The starting design was a nanobody modelled against an HTH psq-type domain-containing protein from Pseudoalteromonas. It sat across two helical stretches of the target, using all three CDRs and part of its framework.

Target: MLNNDPAFIEALKKISVHQLTITEASEQYHIPKRVLYKAARQQQVKQNKQKAYLIATQKRLQQSLRHVELELAGFS

Starting nanobody: QVQLQESGGGLVQAGGSLRLSCAVSGIFFRFANMYWYRQAPGKQRELVAIINTDGTASYADSAKGRFTISRDNTKNTVYLQMDNLKPEDTAVYYCNALQGNTEYWGQGTQVTVSS

Co-folded model of the target and the binder:
Amino acid sequence: MLNNDPAFIEALKKISVHQLTITEASEQYHIPKRVLYKAARQQQVKQNKQKAYLIATQKRLQQSLRHVELELAGFS
Amino acid sequence: QVQLQESGGGLVQAGGSLRLSCAVSGIFFRFANMYWYRQAPGKQRELVAIINTDGTASYADSAKGRFTISRDNTKNTVYLQMDNLKPEDTAVYYCNALQGNTEYWGQGTQVTVSS
Repeated sequence: MLNNDPAFIEALKKISVHQLTITEASEQYHIPKRVLYKAARQQQVKQNKQKAYLIATQKRLQQSLRHVELELAGFS
Repeated sequence: QVQLQESGGGLVQAGGSLRLSCAVSGIFFRFANMYWYRQAPGKQRELVAIINTDGTASYADSAKGRFTISRDNTKNTVYLQMDNLKPEDTAVYYCNALQGNTEYWGQGTQVTVSS
């Protein structure tokens, strides 16, 4: 399947880190531009969800840290 | 600070096996795609194997059937099991991580396969 093709995965990585443009990746890896464009957009949606999860996790950890700090302050 | 530290390289006879490890710190490992690359003397760095966040692995043709990539999210470590090694596998092997749009590289570990 194209999504599990190592060449396809590597092409998307190089686009995502701005090492190659979509045109350059299309030429280097022999993948049509429309396929790369669609995949890069889908990858951005996944990255946005991942970022949101990390932000939510950070908020929870910060709240837990504040709770611990308040409890410790009671022991001075 | 992100660190990728490879280990497990060395000298091995053809037909032998090695297991490379890459310990990762400073990123949320569970959300990083992990890669192994290698670079033989006088050659360009080439992709060997990929393991994504859900554990799905992909392999370059040169690695298929002989190498296995795996990850342990509890130890923040990615592995490359290399079996039936050949002299042409001689290279520096690099661990590589992608989190979001940011790429991180290890320093590499030397693998030398003698005939």

Numbering is sequential along each chain and follows no antibody scheme. The binder's Tyr35, Tyr37, Asn96, Leu98 and Glu103 surrounded target Lys13, while its Leu47, Ile50 and Ser58 lay against target Pro6. On the other helical stretch, CDR1 met target Gln50, Tyr53 and Leu54. All structures and binding outcomes here were computed, and none was measured.

## Step 1: p.Asp54Glu

Binder Asp54, in CDR2, had no stable contact with the target. With glutamate, predicted binding was stronger, and this became the parent sequence. Glu54 just reached target Lys46, so the extra methylene may have brought the acid nearer that positive charge.

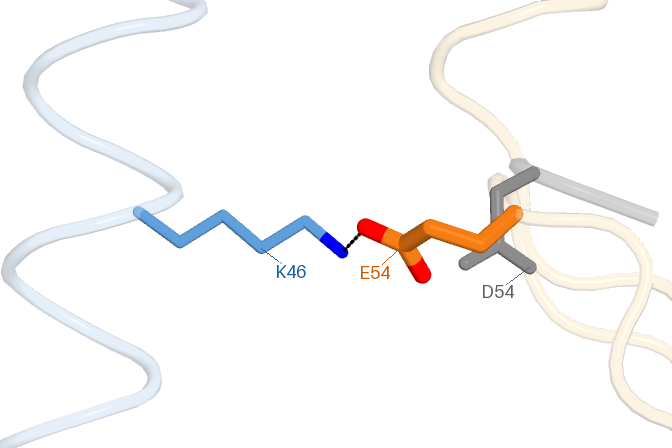
The p.Asp54Glu mutation, with the old side chain gray, the new one orange and target Lys46 blue. Each close-up shows one of several predicted models, with close polar atoms joined by dashes; the description keeps to bonds found in a majority of the models.

## Step 2: p.Glu54Tyr

Glu54, which grazed target Lys46, was next replaced by an aromatic residue. Predicted binding was about the same, and glutamate stayed. Tyr54 found no lasting partner, and binder Phe31 lost its packing against target Leu54. A negative charge at position 54 therefore seemed dispensable.

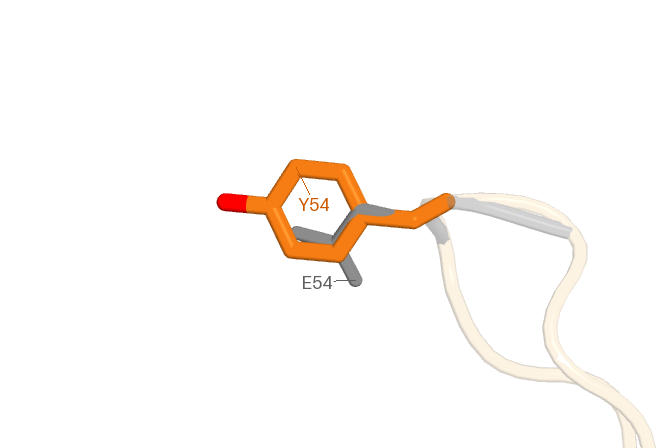
The p.Glu54Tyr mutation, with the old binder laid onto the new pose and no target residue near enough to draw.

## Step 3: p.Phe31Leu

In CDR1, Phe31 rested against target Gln50, Tyr53 and Leu54. Leucine made little difference to expected affinity and was not kept. It only brushed Gln50 and Leu54, and binder Glu103 lost its packing against target Lys13. The contacts did not explain why these losses were tolerated.

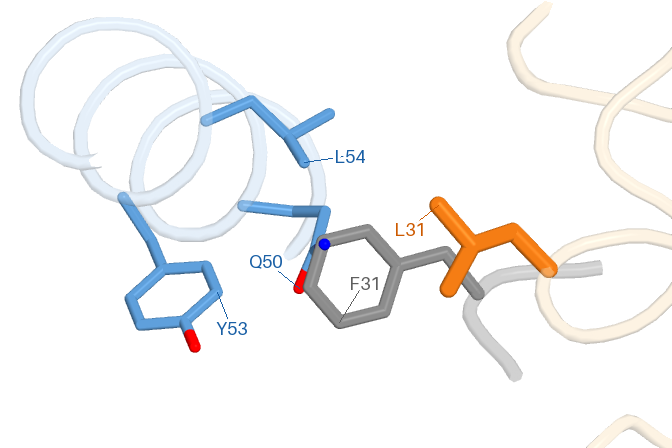
The p.Phe31Leu mutation beside target Gln50, Tyr53 and Leu54.

## Step 4: p.Gly100Leu

Gly100, in CDR3, hydrogen-bonded through its backbone to target Gln47. The modelled interface neither improved nor deteriorated with leucine, so glycine remained. Leu100 traded that bond for glancing contacts with target Gln47, Gln50, Lys51 and Leu54, perhaps an even exchange.

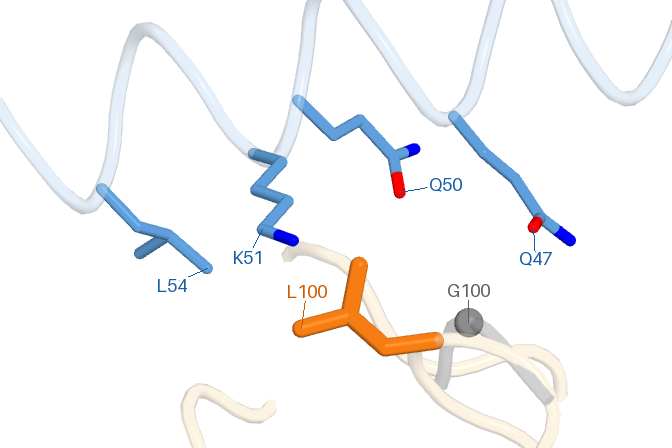
The p.Gly100Leu mutation with target Gln47, Gln50, Lys51 and Leu54.

## Step 5: p.Asn101Ser

The neighbouring binder residue, Asn101, lay against target Ser16. Shortening it to serine left predicted binding essentially level, and the parent sequence stood. Ser101 hydrogen-bonded to the Ser16 backbone, possibly offsetting lost packing between binder Glu103 and target Lys13.

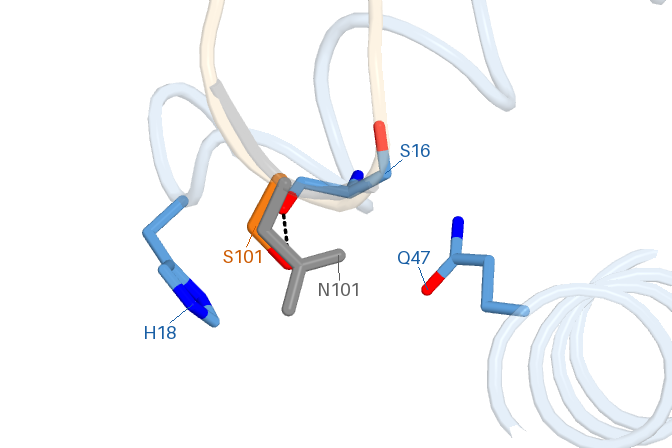
The p.Asn101Ser mutation with target Ser16, His18 and Gln47.

## Step 6: p.Glu103Lys

Glu103, in CDR3, formed a salt bridge with target Lys13 and packed against it and Val17. Reversing the charge was predicted to destabilize the complex severely, and the mutation was dropped. No reliable pose emerged. The likely cause was that attraction to Lys13 had turned into repulsion.

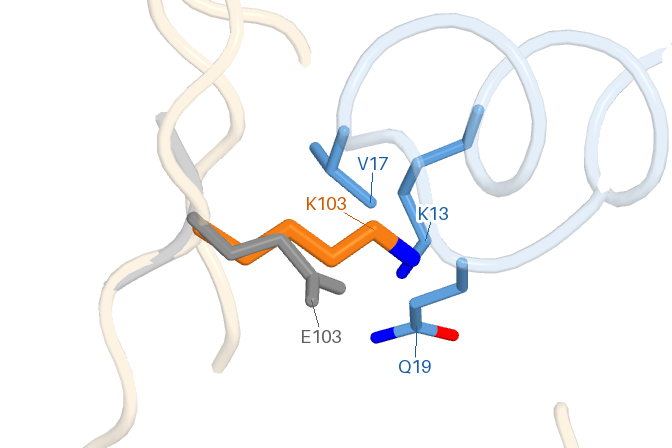
The p.Glu103Lys variant laid onto the earlier pose, with target Lys13, Val17 and Gln19.

## Step 7: p.Tyr59Glu

Tyr59, in CDR2, made only marginal contact with target Pro6. Expected affinity hardly moved with glutamate, so tyrosine stayed. Glu59 touched Pro6 just as lightly, suggesting that this side chain contributed little to the interface.

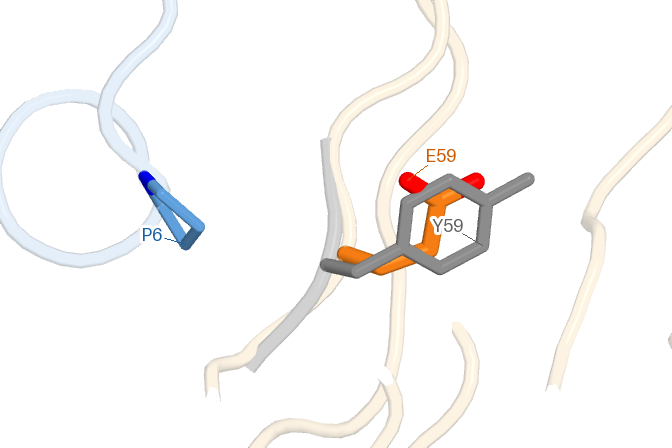
The p.Tyr59Glu mutation near target Pro6.

## Step 8: p.Gln99Arg

Gln99, in CDR3, had no consistent target partner. Arginine was expected to enhance affinity and joined Glu54 in the parent sequence. Arg99 had no steady contact either, but binder Asn101 switched from packing against target Ser16 to hydrogen-bonding with its backbone. The benefit may have been indirect, through the shape of the loop.

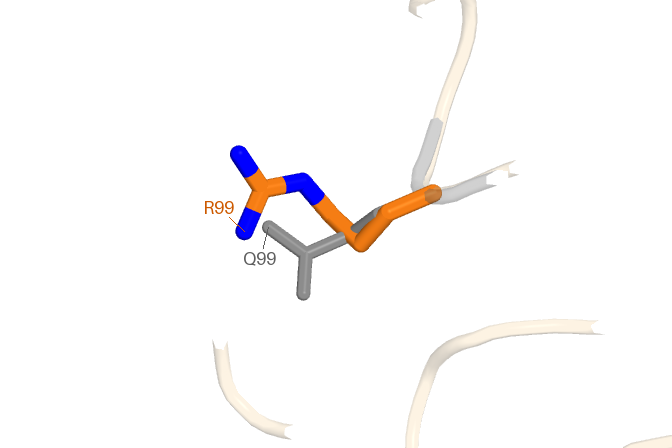
The p.Gln99Arg mutation, with no target residue close enough to show.

## Step 9: p.Leu98Asp

Leu98, also in CDR3, leaned on target Lys13. Aspartate gave similar predicted binding and was not adopted. Asp98 still packed against Lys13, and any added attraction may have been balanced by the cost of stripping water from a carboxylate.

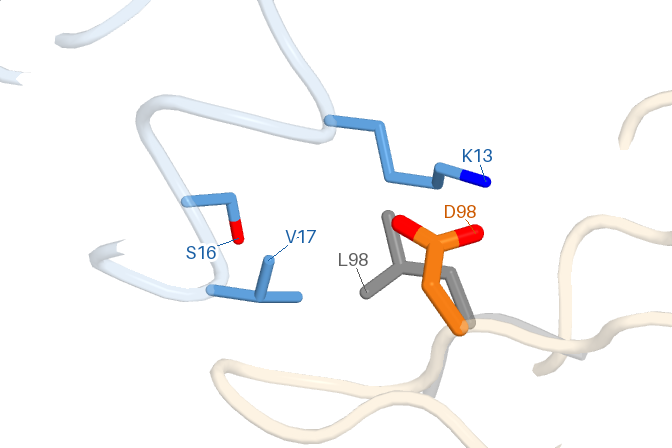
The p.Leu98Asp mutation with target Lys13, Ser16 and Val17.

## Step 10: p.Phe31Met

Binder Phe31, still against target Gln50, Tyr53 and Leu54, was changed to flexible methionine. The modelled interface deteriorated, and phenylalanine was retained.

Met31 kept Gln50 and Leu54 but lost Tyr53. Target Lys46 also lost a hydrogen bond with binder Thr53 and the salt bridge that Glu54 had by then formed. Binder Asn101 moved its hydrogen bond from target Ser16 to Gln47, and binder Ser58 gained packing against target Pro6. Since leucine had given up Tyr53 without penalty, this wider rearrangement may have mattered more than losing the ring.

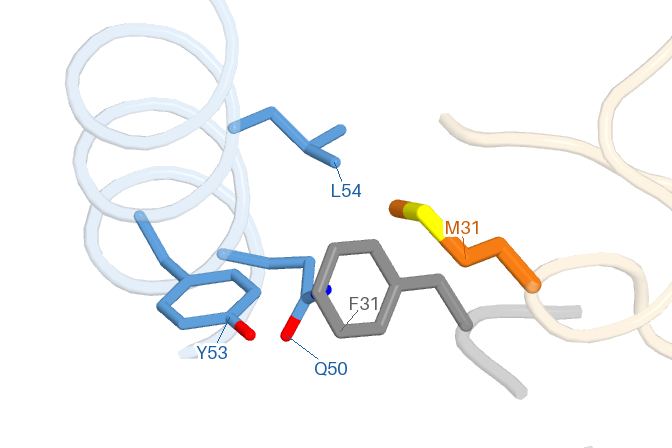
The p.Phe31Met mutation against target Gln50, Tyr53 and Leu54.

## Step 11: p.Ala57Gly

The backbone of Ala57, in CDR2, hydrogen-bonded to target Asn4. Predicted binding was weaker with glycine, so alanine stayed. Gly57 merely skimmed Asn4, although binder Ser58 gained a hydrogen bond to it and packing against target Pro6. Glycine's flexibility probably loosened the backbone that had made the original bond.

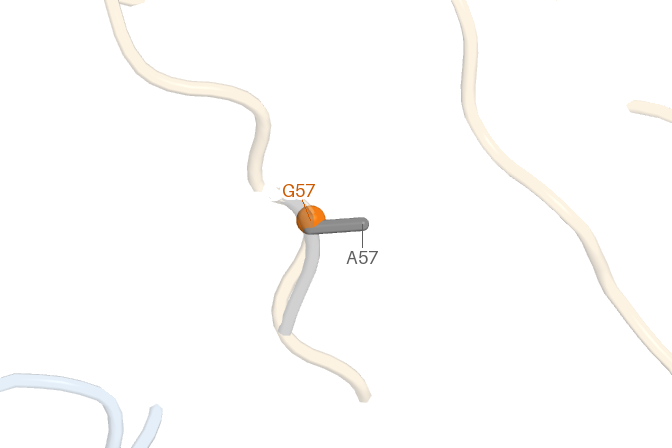
The p.Ala57Gly mutation, with no target residue near enough to draw.

## Step 12: p.Asn101Val

Binder Asn101 now hydrogen-bonded to the backbone of target Ser16. Valine was expected to reduce affinity and was discarded. It packed against Ser16, but its side chain could offer no hydrogen bond. Together with the tolerated serine, this suggested a preference for a polar donor.

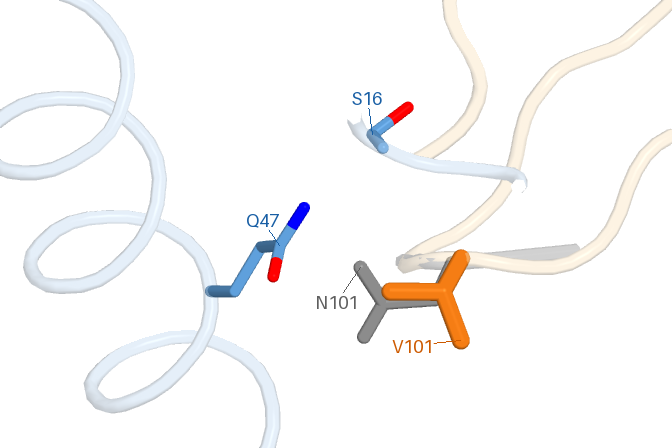
The p.Asn101Val mutation with target Ser16 and Gln47.

## Step 13: p.Thr56Phe

Thr56, in CDR2, lightly touched target Asn4. Phenylalanine was predicted to destabilize the complex and was not kept. Phe56 made no stable contact, and binder Ala57 lost its backbone bond to Asn4, though binder Arg30 gained packing against target Tyr53. The bulky ring may have displaced this part of CDR2.

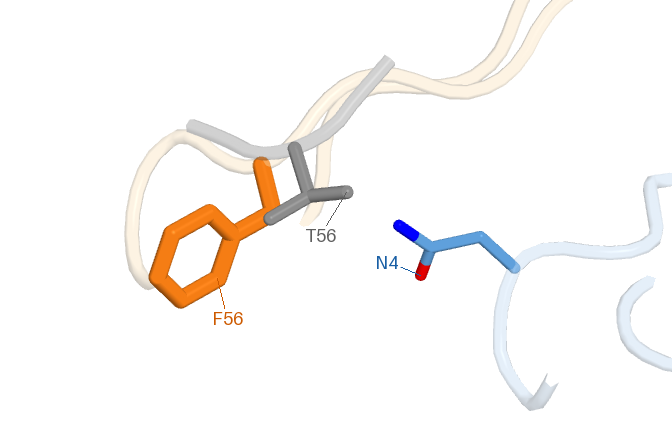
The p.Thr56Phe mutation near target Asn4.

## Step 14: p.Glu103Leu

Binder Glu103, packed against and salt-bridged to target Lys13, was this time made hydrophobic. Predicted binding was far weaker, and glutamate remained. The variant could not be placed with confidence. Because a neutral residue also fared badly, loss of the salt bridge seemed sufficient to explain both results here, even without repulsion.

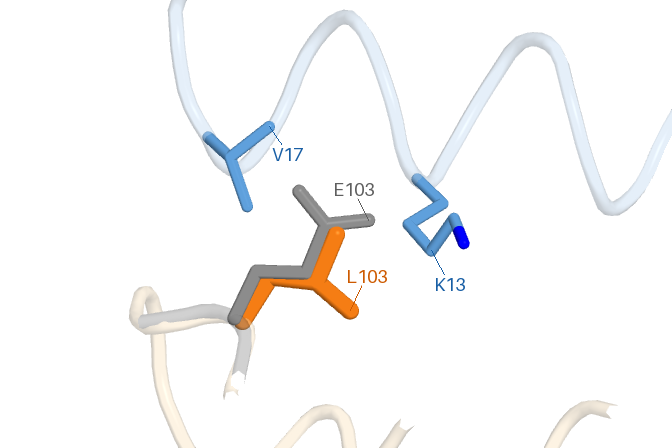
The p.Glu103Leu variant laid onto the earlier pose, with target Lys13 and Val17.

## Step 15: p.Gly100Leu

Binder Gly100, with its backbone bond to target Gln47, was changed to leucine again, now beside Arg99. Expected affinity was once more about level, and glycine stayed. Leu100 packed against Gln47, while binder Asn101 lost its bond to the target Ser16 backbone. New contacts from binder Arg30, Ser58 and Arg99 to target Tyr53, Pro6 and Gln50, respectively, may have compensated.

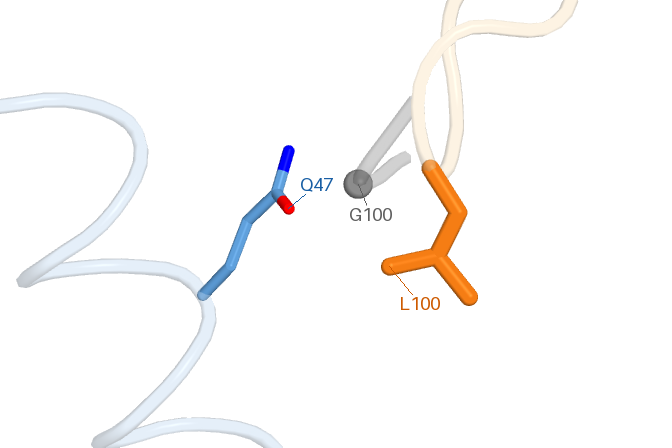
The p.Gly100Leu mutation beside target Gln47.

## Step 16: p.Tyr35Val

Tyr35, in CDR1, lay against target Lys13. With valine the modelled interface deteriorated sharply, so tyrosine was retained. Val35 made no lasting contact, binder Leu47 and Ile50 lost their packing against target Pro6, and binder Ala57 lost its bond to target Asn4. The ring probably both supported the lysine's long side chain and kept the neighbouring surface seated.

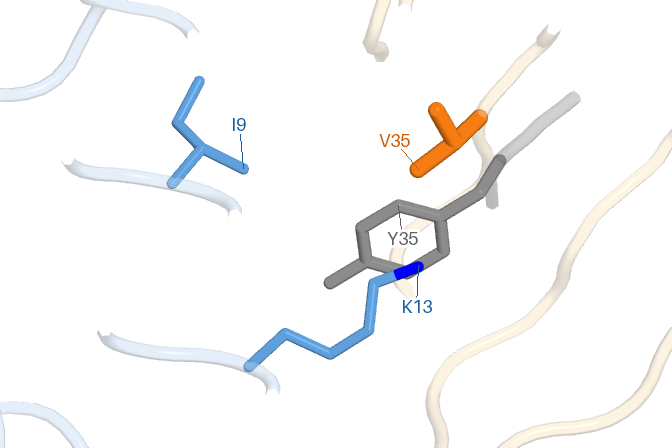
The p.Tyr35Val mutation with target Ile9 and Lys13.

## Step 17: p.Ile50Pro

Ile50, at the start of CDR2, packed against target Pro6 and Ile9. Proline was predicted to stabilize the complex and entered the parent sequence. Pro50 kept only Ile9, but binder Ser58 gained packing against Pro6, as did binder Arg30 against target Tyr53. The binder's Gly100 backbone also bonded to target Ser16. The compact, rigid residue may have let the whole face settle better.

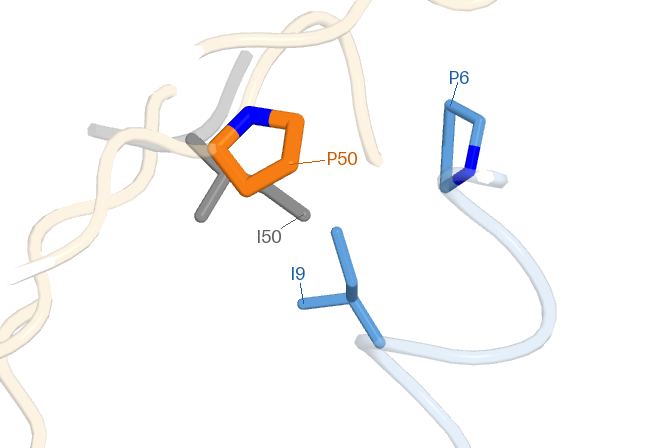
The p.Ile50Pro mutation with target Pro6 and Ile9.

## Step 18: p.Asn52Leu

Asn52, in CDR2, had no persistent target contact. Leucine left predicted binding much as it was and was not carried forward. Leu52 packed against target Ile9 and binder Pro50 reached target Pro6, while binder Ser58 lost packing against target Asn4, so the changes may have cancelled.

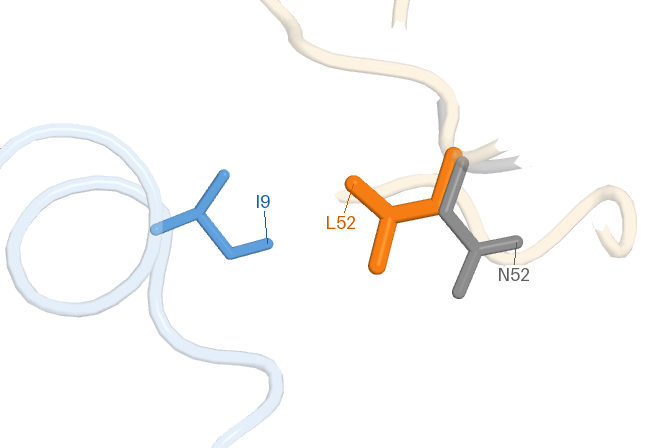
The p.Asn52Leu mutation beside target Ile9.

## The final design and what the target wants

The best design combined p.Asp54Glu, p.Gln99Arg and p.Ile50Pro. Its predicted binding was far stronger than the starting design's, with moderate confidence in the modelled interface.

Final nanobody: QVQLQESGGGLVQAGGSLRLSCAVSGIFFRFANMYWYRQAPGKQRELVAPINTEGTASYADSAKGRFTISRDNTKNTVYLQMDNLKPEDTAVYYCNALRGNTEYWGQGTQVTVSS

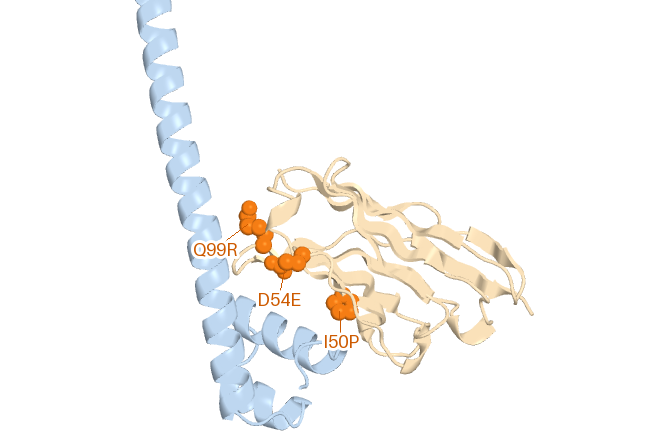
The final complex, with the target pale blue, the binder pale orange and the mutated side chains as orange spheres.

Above all, the predictions favored enclosing target Lys13, with an acid at binder position 103 and a large aromatic residue at 35. Binder Tyr37 and Asn96 also hydrogen-bonded to that lysine but were never varied. Around this core, they favored a hydrogen-bond donor at 101 for target Ser16, a CDR2 backbone held against target Asn4, and phenylalanine or leucine at 31.

The predicted gains came from binder Glu54, Arg99 and Pro50, which added little direct contact when introduced, while extra hydrophobic contact at 52 or 100 brought no advantage. The modelled outcomes argued against methionine at 31, phenylalanine at 56, glycine at 57 and valine at 101, and most strongly against shrinking Tyr35 or removing the negative charge at 103.